# Fitting a minibinder to a glutathione S-transferase domain

The starting design is a helical, 86-residue minibinder that lays its first two helices against the C-terminal domain of chicken glutathione S-transferase 3.

Target sequence: DLKERALIDMYVGGTDDLMGFLLSFPFLSAEDKVKQCAFVVEKATSRYFPAYEKVLKDHGQDFLVGNRLSWADIHLLEAILMVEEKKSDALSGFPLLQAFKKRISSIPTIKKFLAPGSKRKPI

Starting design: SLLNLLNLTFATFEYMHENGISYSLQREILEAIRDLARRNRAATRSREDRRDFSEIIRLAERVMRSSDYAERAELIQRIADTLDRL

Co-folded model of the target and the binder:
Amino acid sequence: DLKERALIDMYVGGTDDLMGFLLSFPFLSAEDKVKQCAFVVEKATSRYFPAYEKVLKDHGQDFLVGNRLSWADIHLLEAILMVEEKKSDALSGFPLLQAFKKRISSIPTIKKFLAPGSKRKPI
Amino acid sequence: SLLNLLNLTFATFEYMHENGISYSLQREILEAIRDLARRNRAATRSREDRRDFSEIIRLAERVMRSSDYAERAELIQRIADTLDRL
């Protein structure tokens, strides 16, 4: 479905932009890392999370696009997890994203990858 | 990280495969896996890791071309094994 593919590409573009703010992170000084974390958290909570919260609110469905799991959901989940590594209460104020995170994270193969002791590496 | 996203995306593909989600939707995720493997390959300095990411790209393309369930299952297991090395 071309309309759904376009929506998926758009939402992935947004979360890719957010994650892109951390591309240089391993190369930053300790002071610059603190500043970049604050910047990314501020952007996530002031611009990106409100936008995705509104998407879920507007259609009332469990997924971003097409009332079914898509790459947009997975990309958003990773973006949320990345931001939460830097500020654990980053989703406070976004109840639909909280429910979304729980819902996607409960998928068995994803749950396994996110479990303690998995090969998932911190940022 | 790009590796975390690749692994998360593959976990999603595993779910779709195990639950009989249509090959059309599985292809959407396989294309993402291929793209992420390419991005990971470009980002690493490890020659061994570059070989593994190249293998994932080739395997994902083979899965996309196959309509044989047994062949797809074998190829998917090879992707999983390759990711376990990374």

Helix 1 supplies most of the nonpolar contact. Its Leu5 rests on target His75 and Glu78, while its Leu8, Ala11 and Thr12 cover a patch that includes target Leu69, Ile74, Ile110 and Phe113. Helix 2 leans on target Trp71 and forms salt bridges with target Arg5, Asp16 and Arg68. The end of helix 4 reaches target Lys119.

All structures and outcomes here are computed predictions, untested by experiment. Each design makes one or more swaps in the incumbent, the best binder so far.

## 1. What does L5H+N7W+E18Y do to helix 1?

The design ranks far lower than the start. Binder His5 hydrogen-bonds to target His75, but Trp7 gives up the binder's Asn7 hydrogen bond to target Lys119, and helix 4 also loses its links to that lysine. Binder Tyr18 finds no lasting partner. Disturbance around the lysine may matter, though no swap can be blamed alone.

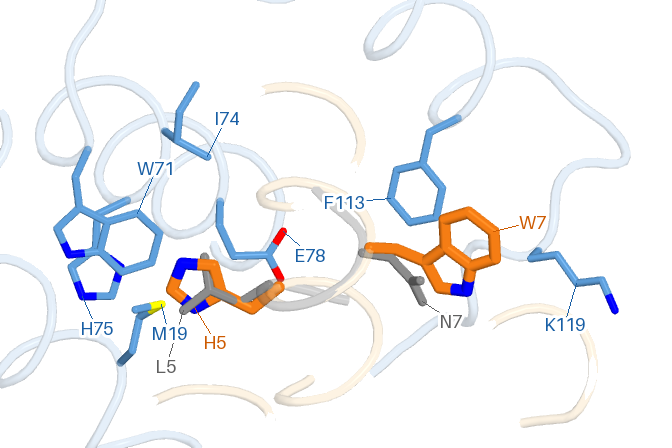
L5H+N7W is shown near target His75, Glu78, Phe113 and Lys119, with old side chains gray, new ones orange and target residues blue. Only one of the repeated predictions is pictured each time, with dashes for its possible hydrogen bonds; the text goes by what most predictions agree on, which may be fewer bonds.

## 2. How does L5Y+E18K+E28R fare?

It ranks far worse, and the binder cannot be placed reliably on the target. Binder Glu28 pairs with target Arg68 in the incumbent, so reversing its charge could cause repulsion, while tyrosine may crowd binder position 5. Both explanations are inferences.

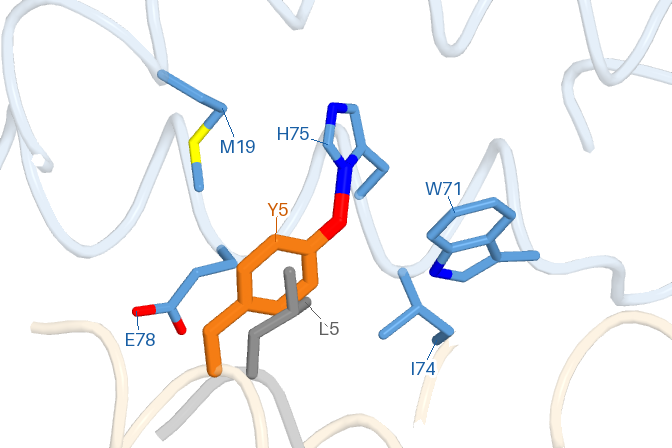
L5Y is shown near target Trp71, His75 and Glu78.

## 3. What follows from R65A in helix 3?

The rank hardly moves, and the start remains the incumbent. Neither arginine nor alanine holds a contact with the target here, which probably explains the tolerance.

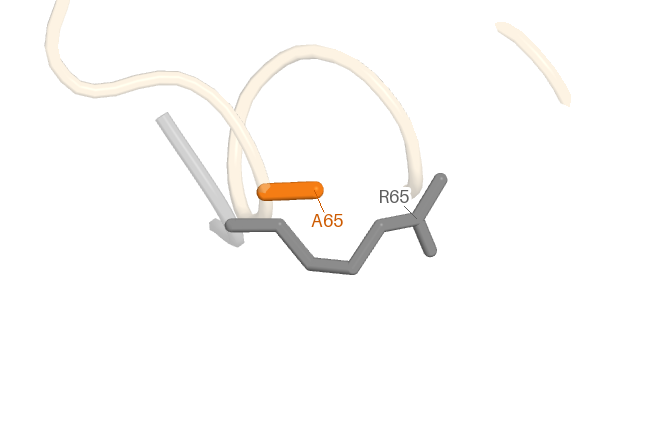
R65A is shown with no target residue close enough to draw.

## 4. Where does T12V in helix 1 rank?

It ranks lower. Valine keeps threonine's contacts with target Leu69 and Ile74 and adds Ile110, seemingly a good nonpolar match. However, binder Asn7 loses its hydrogen bond to target Lys119, and binder Tyr15 leaves target Leu69. These losses may outweigh the local gain.

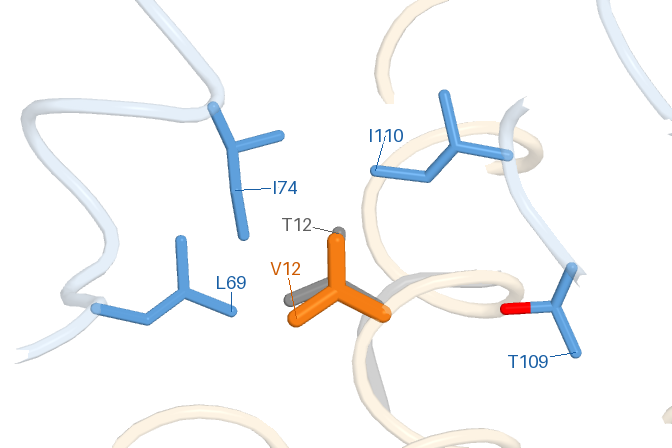
T12V is shown with target Leu69, Ile74, Thr109 and Ile110.

## 5. What happens with L5F+N7Q+I29V?

This design ranks far lower, with no trustworthy placement from which to read contacts. All three large drops so far replace binder Leu5 with a ring, suggesting that leucine better fits the space by target His75 and Glu78. Other swaps accompany it each time, so the cause stays uncertain.

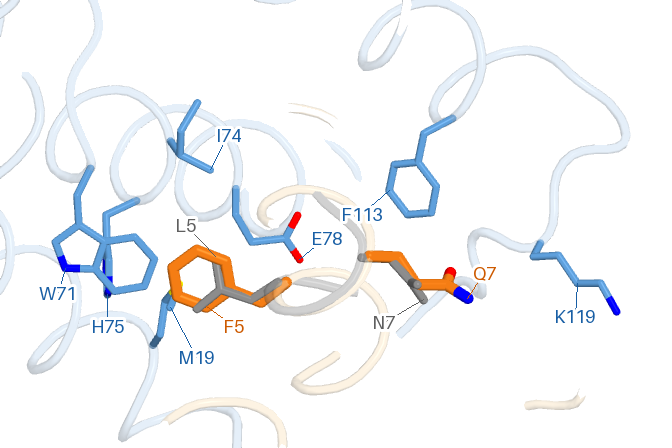
L5F+N7Q is shown near target His75, Glu78, Phe113 and Lys119.

## 6. How does T9L in helix 1 compare?

It ranks higher and becomes the incumbent. Threonine only grazes target Trp71 and Ile74, whereas leucine settles against Ile74, which binder Leu5 now reaches too. The longer, nonpolar side chain plausibly covers this hydrophobic surface more fully. The gain comes even though binder Asn7 loses its hydrogen bond to target Lys119, so that bond alone does not decide the rank.

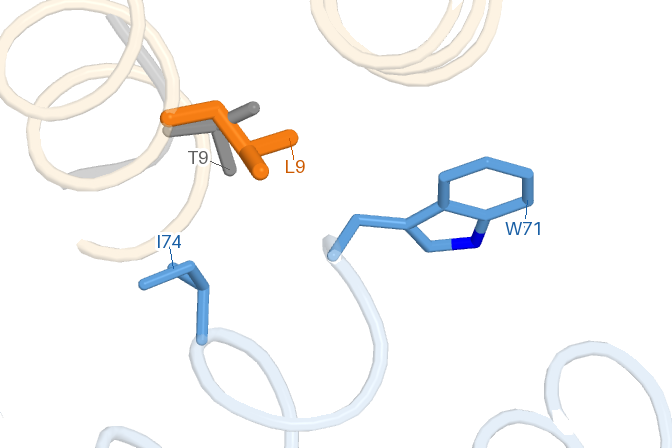
T9L is shown beside target Trp71 and Ile74.

## 7. What comes of E18R+G20N+E74R?

The design ranks about level with the incumbent, so these swaps are dropped. Binder Arg18 only brushes target Thr109, as glutamate did. Binder positions 20, in a loop, and 74, in helix 4, have no lasting target contact either way.

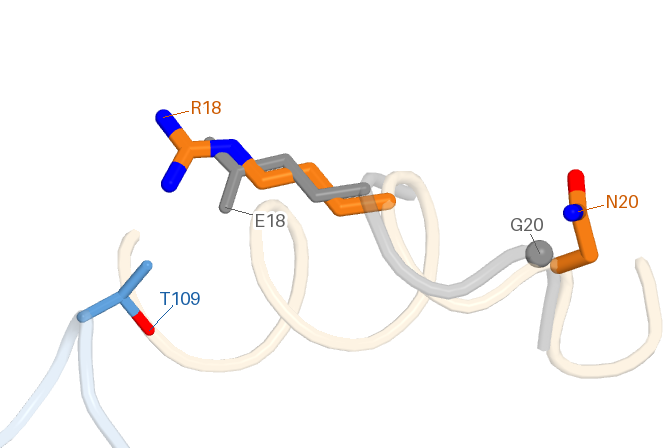
E18R+G20N is shown with target Thr109.

## 8. What does L9F do in helix 1?

The design ranks far worse. Phenylalanine touches target Trp71 and His75 as well as Ile74, but binder Leu5 loses target Ile74 and binder Thr12 loses target Leu69. The rigid ring probably needs more room than leucine and shifts its neighbours. Touching more residues need not mean fitting better.

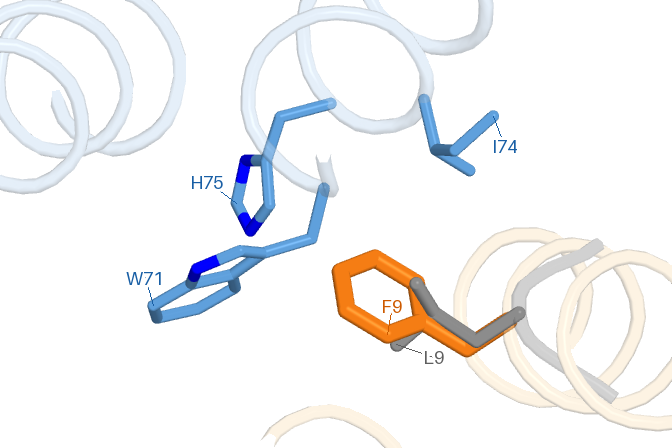
L9F is shown with target Trp71, Ile74 and His75.

## 9. How does L83E in helix 4 turn out?

It ranks slightly lower. The backbone hydrogen bond to target Lys119 survives, but glutamate adds no salt bridge to that lysine. The contacts do not explain the small decline.

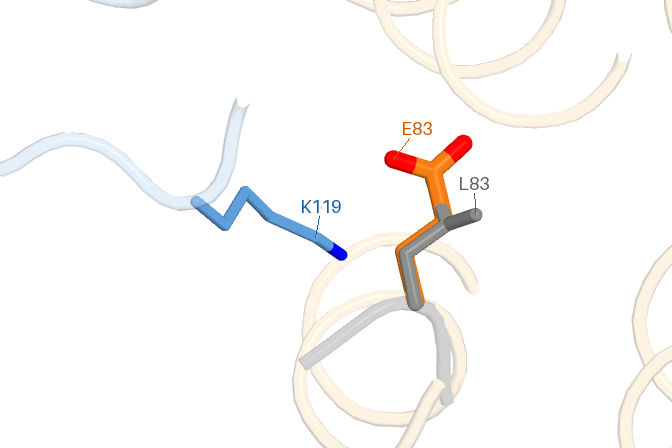
L83E is shown beside target Lys119.

## 10. What is the effect of L36V in helix 2?

The design ranks better, and L36V joins T9L in the incumbent. Binder Leu36, which initially rested on target Trp71, has no stable contact by this stage, and valine just grazes target His75. Elsewhere, binder Asn7 regains its hydrogen bond to target Lys119, and binder Leu8 returns to target Leu77. The smaller side chain may help indirectly by letting helix 1 settle.

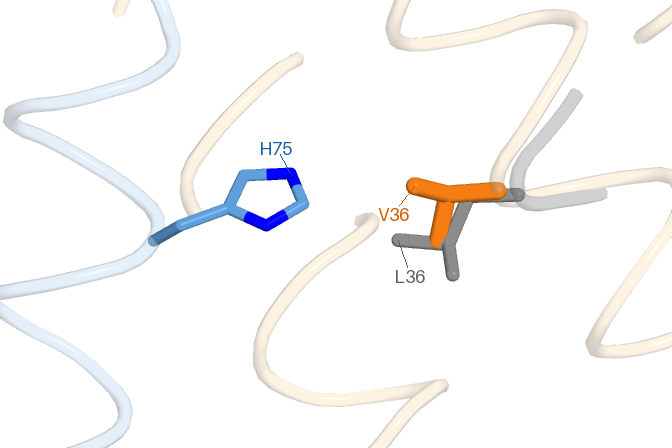
L36V is shown near target His75.

## 11. How does N4F in helix 1 fare?

It ranks worse. Asparagine lies against target Arg120 and hydrogen-bonds to the backbone of target Lys121. Phenylalanine reaches a patch including target Leu81, Phe113 and Leu114, but its ring cannot make that bond. Binder Ser1 and Asn7 lose their hydrogen bonds too, so the new packing apparently fails to repay the polar losses.

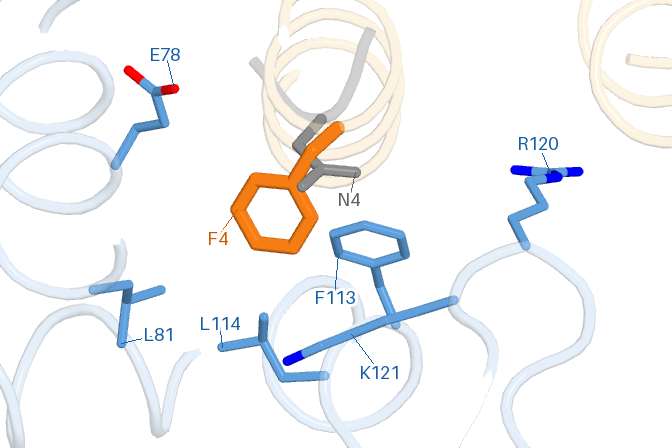
N4F is shown among target Leu81, Phe113, Leu114, Arg120 and Lys121.

## 12. Where does E55R in helix 3 rank?

It ranks about the same and is set aside. Neither side chain engages the target steadily, so the charge reversal probably has little to act on.

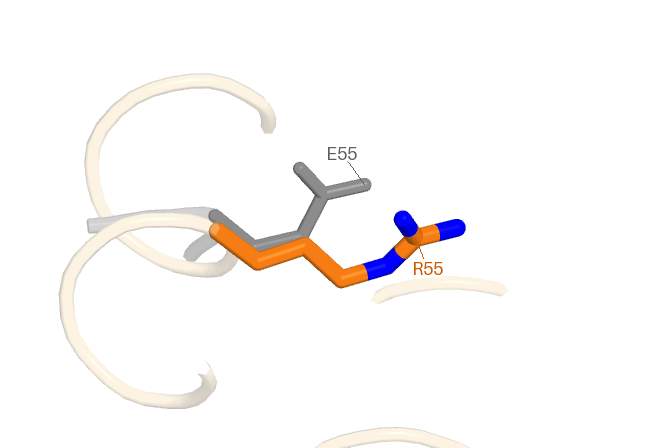
E55R is shown with no target residue within drawing range.

## 13. What happens with I29M in helix 2?

The rank is essentially unchanged, and the incumbent stays. Methionine lies against target Trp71 just as isoleucine does, suggesting that either nonpolar side chain can cover the ring.

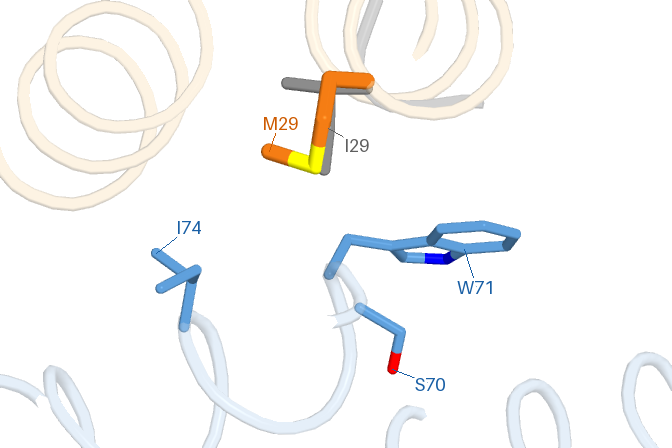
I29M is shown with target Ser70, Trp71 and Ile74.

## 14. How does E18Q+L25Q+I29M compare?

It ranks slightly higher, and all three swaps enter the incumbent. In helix 2, binder Met29 touches target Ser70 as well as Trp71, while binder Gln25 trades leucine's packing against target Arg68 for glancing contact with Arg68 and Leu69. Binder position 18 still only skims target Thr109. Since I29M alone is neutral, the small gain seems to need one or both of the other swaps.

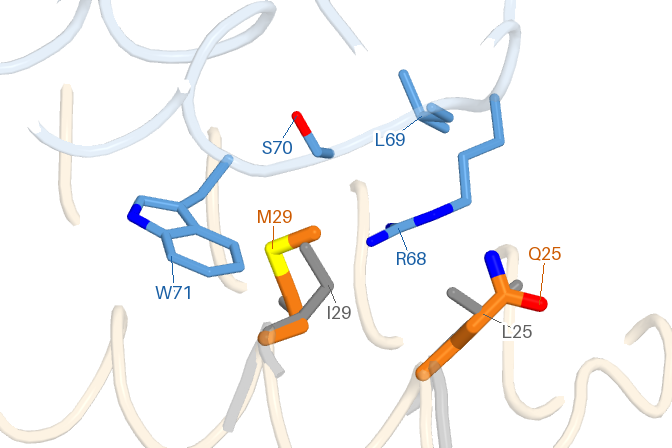
L25Q+I29M is shown with target Arg68, Leu69, Ser70 and Trp71.

## 15. What follows from D84Q in helix 4?

The design ranks level with the incumbent, which stays. The starting salt bridge from binder Asp84 to target Lys119 has already faded to a light touch, and glutamine makes similarly faint contact.

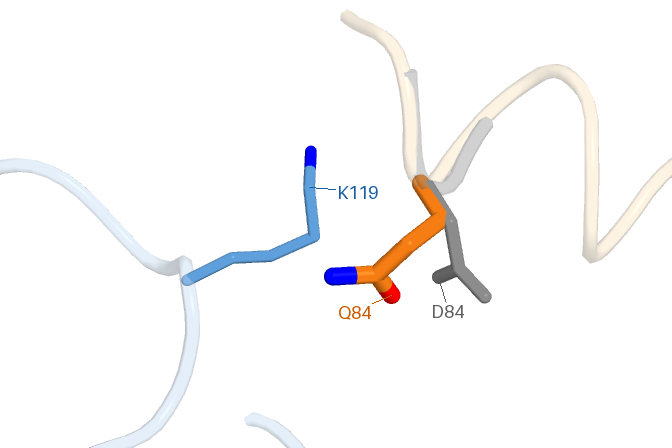
D84Q is shown near target Lys119.

## 16. What does R78Q do in helix 4?

It leaves the rank much as it was and is not kept. Neither residue has a regular partner on the target, so this charge appears dispensable.

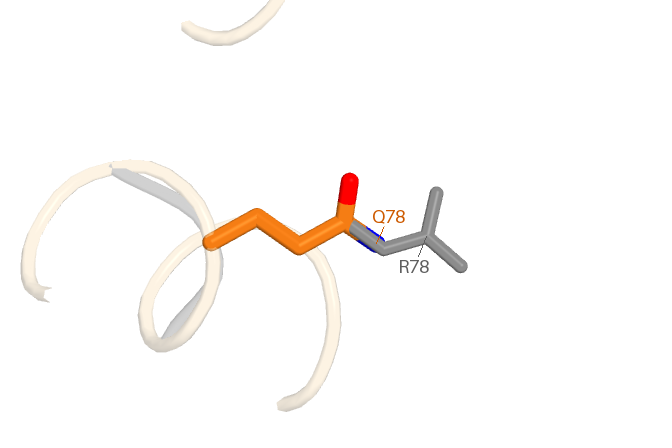
R78Q is shown with no target residue near enough to include.

## 17. How does A11H in helix 1 turn out?

It ranks about the same, so alanine stays. Histidine preserves the backbone hydrogen bond to target Thr109 and the packing against Thr109 and Ile110, and adds target Phe113. Meanwhile, binder Leu83 loses its backbone bond to target Lys119. Gains and losses may cancel.

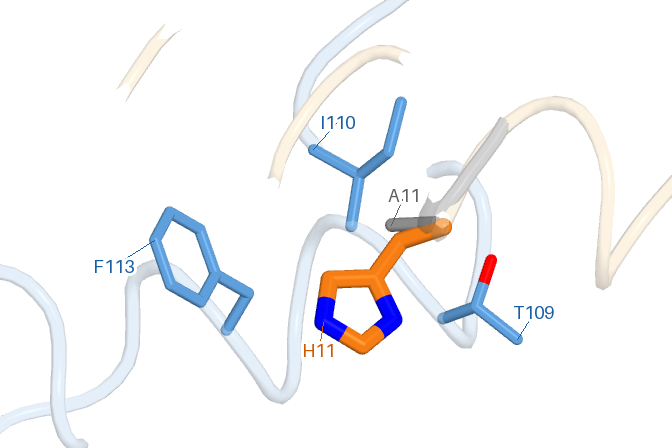
A11H is shown with target Thr109, Ile110 and Phe113.

## What this target wants from a binder

The best design overall is design 14, carrying T9L+E18Q+L25Q+I29M+L36V. It ranks far higher than the start, and its interface is predicted with confidence.

Final design: SLLNLLNLLFATFEYMHQNGISYSQQREMLEAIRDVARRNRAATRSREDRRDFSEIIRLAERVMRSSDYAERAELIQRIADTLDRL

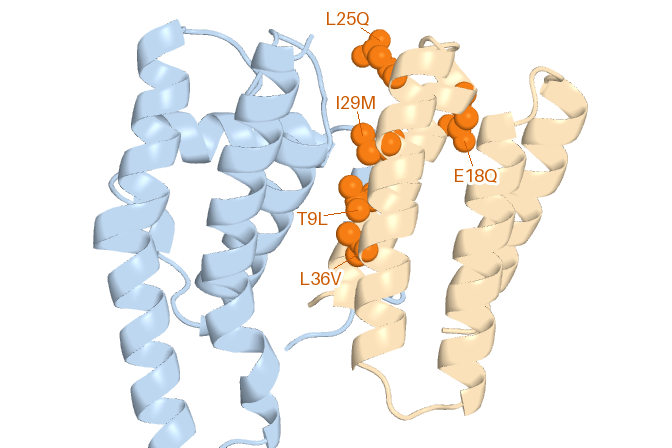
The final complex shows the target in pale blue and the binder in pale orange, with side chains that differ from the start as orange spheres.

The predictions favor a nonpolar stripe on helix 1, with binder Leu5, Leu8 and Leu9 covering the surface around target Trp71, Ile74, Leu77 and Phe113. Binder position 9 gives the clearest lesson in size, since leucine outranks both threonine and phenylalanine. Binder Ala11, Thr12, Tyr15 and Met16 extend the stripe over target Leu69 and the stretch from Ile107 to Ile110.

On helix 2, they favor nonpolar cover for target Trp71, supplied by binder Ala32 and methionine or isoleucine at position 29, along with valine over leucine at position 36. Polar links surround this core: binder Ser1 to target Glu78, binder Asn4 to target Lys121, binder Glu28 to target Arg68, binder Arg39 to target Asp16, and a backbone bond from binder Leu83 to target Lys119.

The predictions disfavor phenylalanine at binder positions 4 and 9, valine at 12 and, mildly, glutamate at 83. Rings at binder position 5 and arginine at 28 are suspect, though they appear only alongside other swaps. Changing charges away from the interface makes little predicted difference.